# Replacements in a nanobody against a DsrE family protein

The target is a DsrE family protein from Archaea, possibly a single domain of it. Its binding site spans helices, loops and a strand, and is rich in charged side chains.

Target sequence: MKTLTIILKSGAMMNMDGNFAVKLAESALKKGHKVNMFFYGEGITAIIDKQAPKRFPNLGTTIKELMDKGMVVAACSTCANARGIYEENVIEGCKIGSLTNDLSKYIADSDRVITLTR

Starting nanobody: QVQLVESGGGLVQPGGSLRLSCAASGFTFSEKAMNWVRQPPGKGLEWVSDIGAYGGAATYADSVEGRFTIIRDNDKKMVYLQMTSLKTEDTAVYYCARGAPRYYSSSGRYRFNYEGQGTQVTVSS

Backbone model:
Amino acid sequence: MKTLTIILKSGAMMNMDGNFAVKLAESALKKGHKVNMFFYGEGITAIIDKQAPKRFPNLGTTIKELMDKGMVVAACSTCANARGIYEENVIEGCKIGSLTNDLSKYIADSDRVITLTR
Amino acid sequence: QVQLVESGGGLVQPGGSLRLSCAASGFTFSEKAMNWVRQPPGKGLEWVSDIGAYGGAATYADSVEGRFTIIRDNDKKMVYLQMTSLKTEDTAVYYCARGAPRYYSSSGRYRFNYEGQGTQVTVSS
Repeated sequence: MKTLTIILKSGAMMNMDGNFAVKLAESALKKGHKVNMFFYGEGITAIIDKQAPKRFPNLGTTIKELMDKGMVVAACSTCANARGIYEENVIEGCKIGSLTNDLSKYIADSDRVITLTR
Repeated sequence: QVQLVESGGGLVQPGGSLRLSCAASGFTFSEKAMNWVRQPPGKGLEWVSDIGAYGGAATYADSVEGRFTIIRDNDKKMVYLQMTSLKTEDTAVYYCARGAPRYYSSSGRYRFNYEGQGTQVTVSS
């Protein structure tokens, strides 16, 4: 068992980084690995609780399913608040946290860290 | 109806061992991560260990790492906690919970989906 941290910086619908992130996370979970996902920058839009893409996969629903399967998530509070995003409008139970307290801990506990960005 | 039934608790001396069991029903067990949480006397719930839906992603609180082992059996819909080298500070009611812990800033704490009565573990000389 190893620990993987994925840092998602790309917004939902901006590119395929979110879709790749959730597929990588699921594959790692299936292989018996621990997965953390941290949302930073535009990546914060992936955890909004009322996503409704018409012809594309719903990242919010997929992230919720992965949390149910054991994925741990947190998001940058500065990034979220700057976009008018607070705990009440993200997926239930997602932590609005910090680089210092949450991301640093994820990185320290991880065997691999992958950043997906534009 | 979701049910989680814990068992295997008891009175044990420091340094002793116990194995807790959790029987699950009423949900798709193989699709949920499972947790052990505990409530020490007069305190709130604290997370002990989790195990991912696929079994391999097991993690532990620092206070129990190396002493406790979480195990799941998806065929029997069971979760176990093998406890060794028990200490007096391990005294608590132990619950199993489904899904990953969820953080709620309103309480400043992680919340757990526990449904059972728990099983009492008492570590005393």

Numbering is sequential along each chain and follows no antibody scheme. The site includes target Leu29, Lys30, Met67, Asp68 and Lys69 in helices, Lys34 in a strand, and Gly32, Glu87, Glu92 and Gly93 in loops. None of these nanobodies has been made or assayed; all structures and outcomes are computed.

Each variant is built from and compared with the current lead, initially the starting nanobody.

## Glu31Met/Tyr54Arg/Ala57Gly

Would swapping in Glu31Met/Tyr54Arg/Ala57Gly be an upgrade for binding?

Prediction: No, a large downgrade. Binder Tyr54, in CDR2, lies against target Leu29, Lys30 and Lys69 and hydrogen-bonds to Lys69. Binder Ala57 forms a backbone hydrogen bond with target Gly32, while binder Glu31 is peripheral. The variant has no reliable pose. Arginine among lysines may be repelled, but its effect is not isolated.

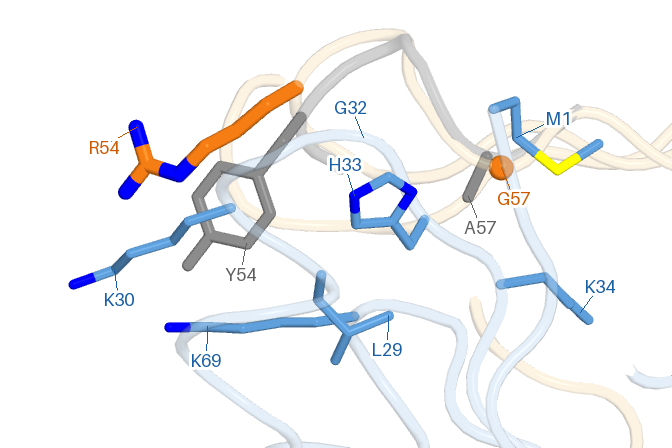
Tyr54Arg/Ala57Gly overlaid on the lead's pose near target Leu29, Lys34 and Lys69, with old side chains gray, new ones orange and target residues blue. Dashes in these pictures mark polar contacts in a single prediction; a bond that most other predictions lack is treated as absent in the text.

## Ala57Ser/Arg102His/Tyr103Phe

Does Ala57Ser/Arg102His/Tyr103Phe show enhanced affinity over the current lead?

Prediction: No, diminished. In CDR3, binder Arg102 forms a salt bridge with target Asp68, and binder Tyr103 pairs backbones with target Gly93. The variant cannot be placed confidently. Histidine, shorter and mostly neutral, probably cannot keep that bridge, though the other replacements may contribute.

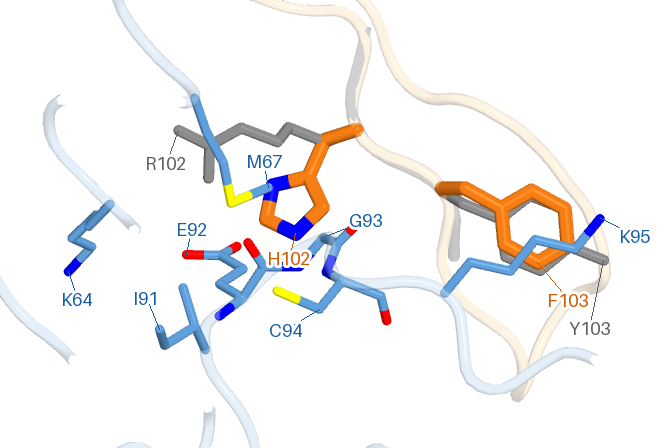
Arg102His/Tyr103Phe overlaid on the lead's pose near target Met67, Gly93 and Lys95.

## Ala58Val

Is Ala58Val harmful or helpful?

Prediction: Very harmful, apparently. Binder Ala58, at the end of CDR2, only grazes target Met1, yet valine leaves no dependable pose. So faint a contact does not explain the loss.

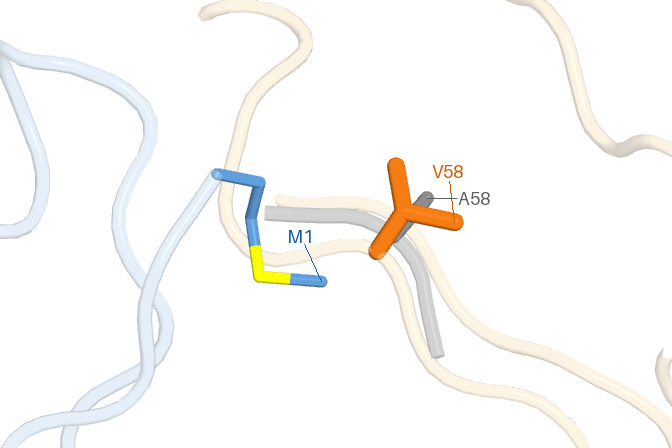
Ala58Val overlaid on the lead's pose beside target Met1.

## Lys32Arg/Ala33Met/Ala57Ser

What does Lys32Arg/Ala33Met/Ala57Ser do to the interaction with the target?

Prediction: It loosens the interaction. In CDR1, binder Lys32 and Ala33 hold target Asp68 through a salt bridge and a backbone hydrogen bond, respectively. The new contacts are uncertain. Arginine keeps the charge, but methionine may crowd the spot where alanine meets target Lys69.

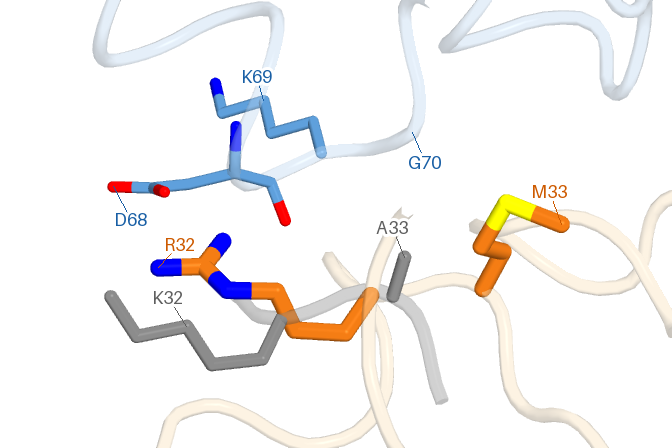
Lys32Arg/Ala33Met beside target Asp68, Lys69 and Gly70.

## Ala58Tyr

True or false: Ala58Tyr would outperform the current lead in binding.

Prediction: False, it would underperform. Alanine's glancing contact with target Met1 gives way to an unresolved pose. Tyrosine costs less than the smaller valine, so bulk alone is an unlikely explanation.

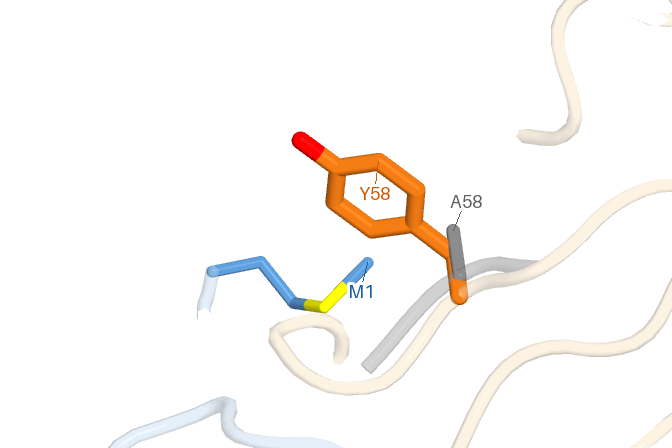
Ala58Tyr superimposed on the lead's pose near target Met1.

## Ala33Met/Ala57Ser/Gly108Asn

Is binding gained or reduced with Ala33Met/Ala57Ser/Gly108Asn?

Prediction: Greatly reduced. Both binder alanines make backbone hydrogen bonds to the target, whereas Gly108 in CDR3 has no lasting contact. No convincing pose emerges. Larger side chains may obstruct the close approach those bonds require, or losing glycine may reshape CDR3.

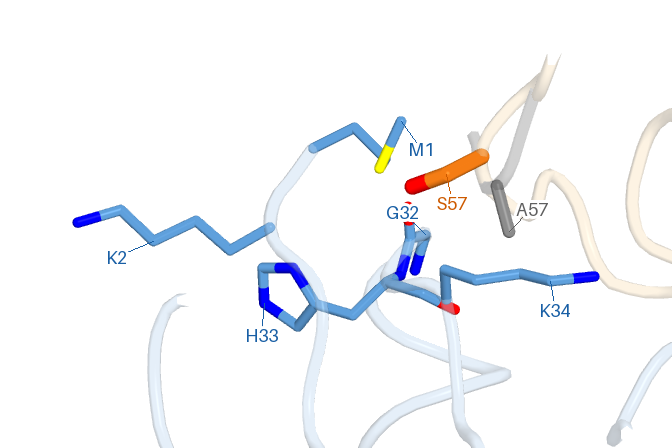
Ala57Ser overlaid on the lead's pose near target Gly32, His33 and Lys34.

## Lys32Arg/Ala57Val/Ser106Asn

Suppose the binder carries Lys32Arg/Ala57Val/Ser106Asn. Is that an upgrade?

Prediction: No, a steep downgrade. Binder Lys32 pairs with target Asp68, binder Ala57 rests against target Lys34, and binder Ser106 just brushes target Glu87. The variant's placement is unreliable. Branched valine may fit poorly at position 57, although any of the three could be responsible.

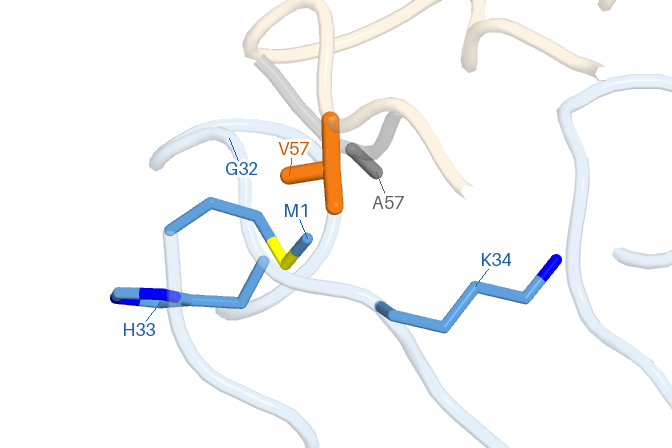
Ala57Val superimposed on the lead's pose near target Gly32 and Lys34.

## Gly52Asn/Ala100Gly/Pro101Arg

Does Gly52Asn/Ala100Gly/Pro101Arg enhance affinity over the current lead?

Prediction: Yes, enhanced, and this variant becomes the current lead. The old residues make marginal contact at most. Now Asn52 in CDR2 packs against target Gly70, Gly100 in CDR3 forms a backbone hydrogen bond with target Met67, and binder Arg101 skims the surface. Binder Ala57 also gains contact with target Met1. Glycine and the removal of proline may free CDR3 to approach more closely, but the credit belongs to the set.

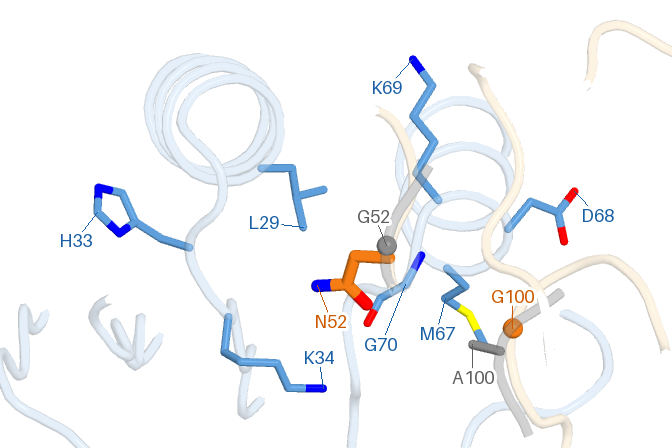
Gly52Asn/Ala100Gly near target Met67, Asp68, Lys69 and Gly70.

## Ala53Gly/Tyr54Val/Thr59Trp

Does Ala53Gly/Tyr54Val/Thr59Trp help or harm?

Prediction: It appears to harm binding badly. Binder Ala53 and Tyr54 both pack against and hydrogen-bond to target Lys69, while binder Thr59 leans on target Lys34. The variant lacks a trustworthy pose. Valine has neither tyrosine's ring nor its hydroxyl, and tryptophan may be too large for threonine's place.

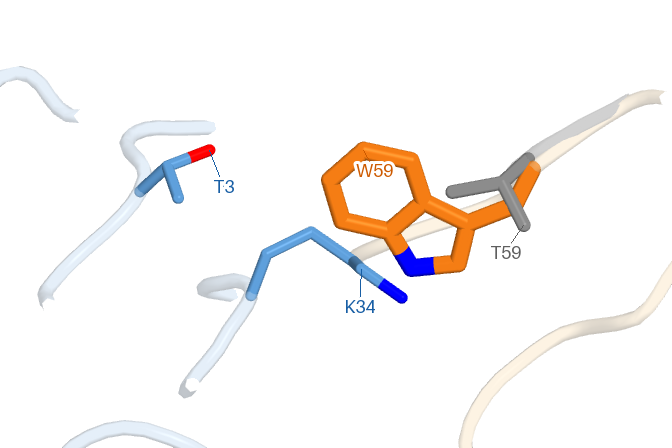
Thr59Trp overlaid on the lead's pose beside target Thr3 and Lys34.

## Lys32Tyr/Asn52Thr/Ala57Gln

How does Lys32Tyr/Asn52Thr/Ala57Gln affect the interaction?

Prediction: It loosens it severely. In the lead, binder Lys32 bridges to target Asp68, binder Asn52 meets target Gly70, and binder Ala57 touches target Met1 and Lys34. The new arrangement is unclear. Tyrosine cannot form the salt bridge, which plausibly accounts for part of the loss.

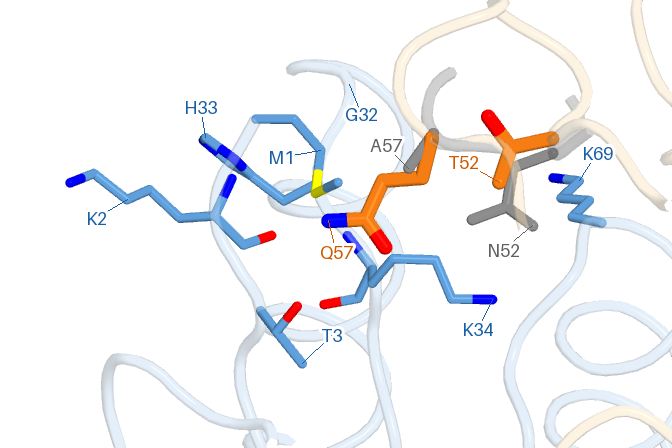
Asn52Thr/Ala57Gln overlaid on the lead's pose near target Met1, Lys34 and Lys69.

## Glu31Leu/Tyr104Phe/Ser105Ile

True or false: Glu31Leu/Tyr104Phe/Ser105Ile would bind better than the current lead.

Prediction: False, it would bind worse. In CDR3, Tyr104 hydrogen-bonds to target Glu92, whereas phenylalanine holds no stable contact. Binder Ile105 trades serine's backbone hydrogen bond to target Glu87 for packing against target Glu87 and Lys95. Binder position 31 stays peripheral, and binder Asn52 shifts from target Gly70 to the backbone of target Leu29. This acidic patch seems to prefer polar partners.

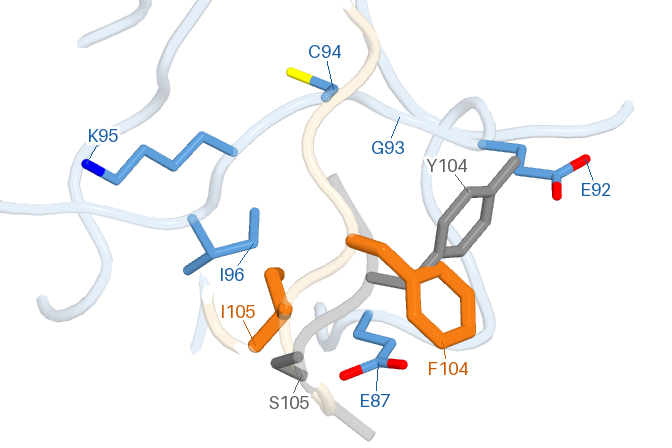
Tyr104Phe/Ser105Ile near target Glu87, Glu92 and Lys95.

## Tyr104Asp

Is binding gained or reduced with Tyr104Asp?

Prediction: Sharply reduced. This lone replacement removes the ring lying against target Glu92 and Gly93, along with the hydrogen bond to Glu92, and no credible pose remains. Aspartate's negative charge is probably also repelled by the nearby target glutamates.

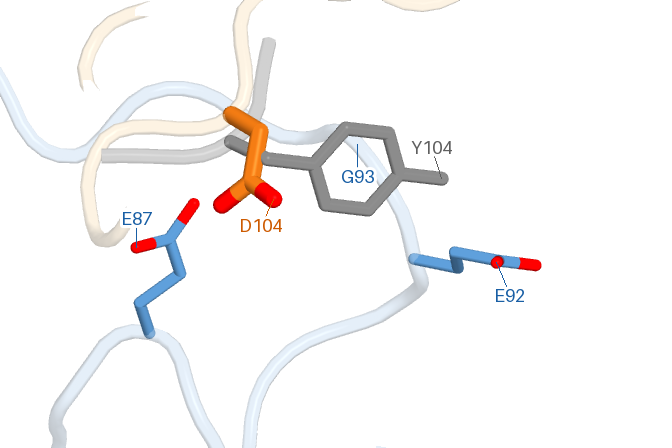
Tyr104Asp superimposed on the lead's pose near target Glu87, Glu92 and Gly93.

## Ala58Pro

Would swapping in Ala58Pro be an upgrade for binding?

Prediction: Yes, an upgrade, and it is carried into the current lead. Alanine has no steady contact here, and proline only grazes target Met1. Elsewhere, binder Lys32 gains packing against target Asp68, binder Asn52 a hydrogen bond to the backbone of target Leu29, and binder Tyr54 one to target Glu26. Binder Asn52, Ala57 and Gly100 lose their contacts with target Gly70, Met1 and Met67, respectively. Proline may steady a useful CDR2 shape that valine and tyrosine, tried in the starting nanobody, do not favor.

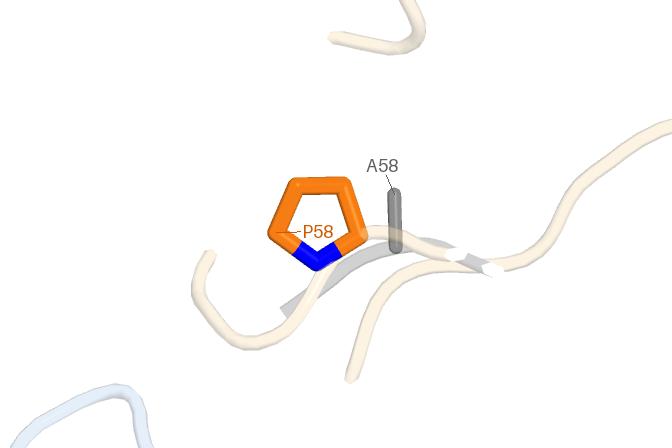
Ala58Pro, with no target residue close enough to draw.

## Ala57Gly/Tyr104Asp/Arg109Gln

Does Ala57Gly/Tyr104Asp/Arg109Gln show enhanced affinity over the current lead?

Prediction: No, greatly diminished. Binder Ala57 sits against target His33 and Lys34, binder Tyr104 engages target Glu92, and binder Arg109 has no regular partner. The variant's pose is uncertain. Tyr104Asp, damaging alone, could suffice to explain the loss.

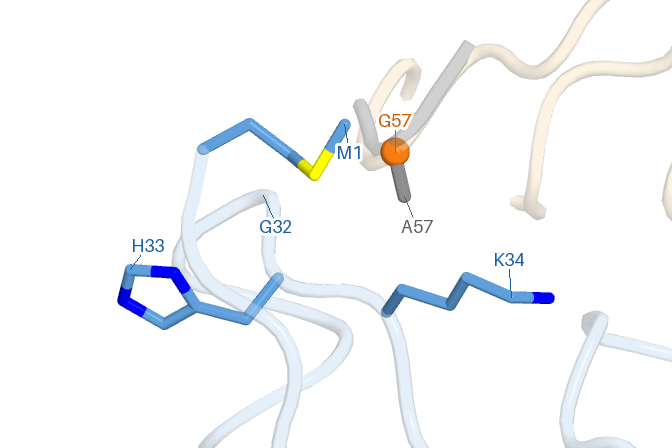
Ala57Gly overlaid on the lead's pose near target Gly32, His33 and Lys34.

## Gly100Ala/Arg101Pro/Asn113Glu

Is Gly100Ala/Arg101Pro/Asn113Glu harmful or helpful?

Prediction: Neither, apparently, so the current lead stays. Binder position 100 loses its backbone hydrogen bond, by now made with target Asp68, and binder Tyr104 stops packing against target Gly93. Removing binder Arg101, however, takes a positive charge away from target Lys34, which may compensate. Binder position 113 has no steady contact either way.

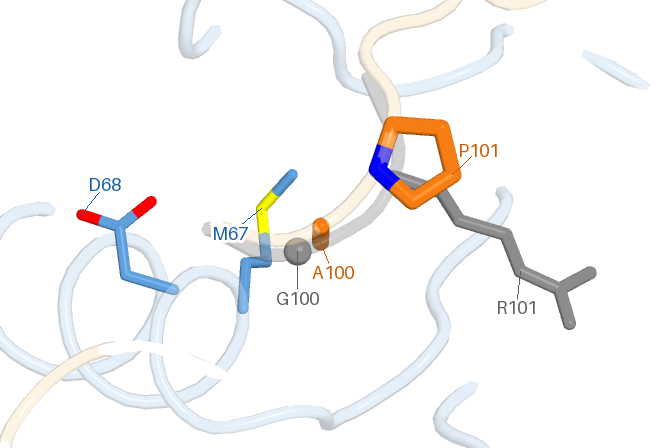
Gly100Ala/Arg101Pro beside target Met67 and Asp68.

## The best design

The best design carries Gly52Asn/Ala58Pro/Ala100Gly/Pro101Arg. It is predicted to bind far better than the starting nanobody, with moderate confidence in the modelled interface.

Final sequence: QVQLVESGGGLVQPGGSLRLSCAASGFTFSEKAMNWVRQPPGKGLEWVSDINAYGGAPTYADSVEGRFTIIRDNDKKMVYLQMTSLKTEDTAVYYCARGGRRYYSSSGRYRFNYEGQGTQVTVSS

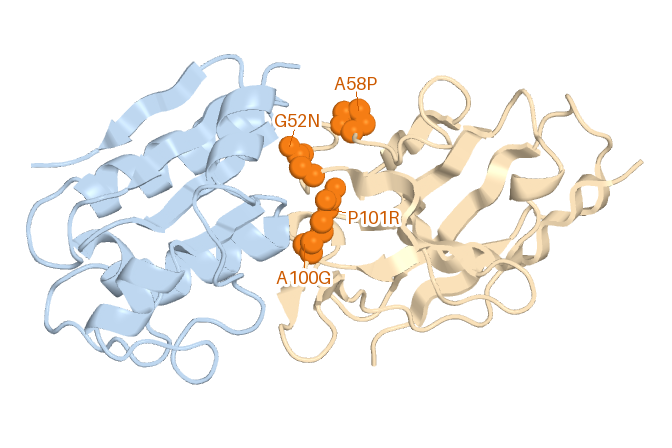
The whole final complex, with the target pale blue, the binder pale orange and side chains that differ from the start as orange spheres.

## What this target wants from a binder

The predictions favor positive side chains at binder positions 32 and 102, lysine and arginine respectively, around target Asp68. They favor tyrosines that both pack and hydrogen-bond: binder Tyr54 at target Glu26 and Lys69, and binder Tyr104 at target Glu92. Binder Tyr103 pairs backbones with target Gly93, and polar binder Ser105 suits target Glu87.

Alanine appears to suit binder positions 33, 53 and 57, where the backbones meet, although these are only ever replaced alongside other residues. Proline is favored at binder position 58, and asparagine at 52 as part of a set, while positions 100 and 101 seem more tolerant.

The predictions argue against aspartate at binder position 104 and valine or tyrosine at 58. More tentatively, they discourage bulk where the backbones pair and nonpolar replacements facing the target's glutamates.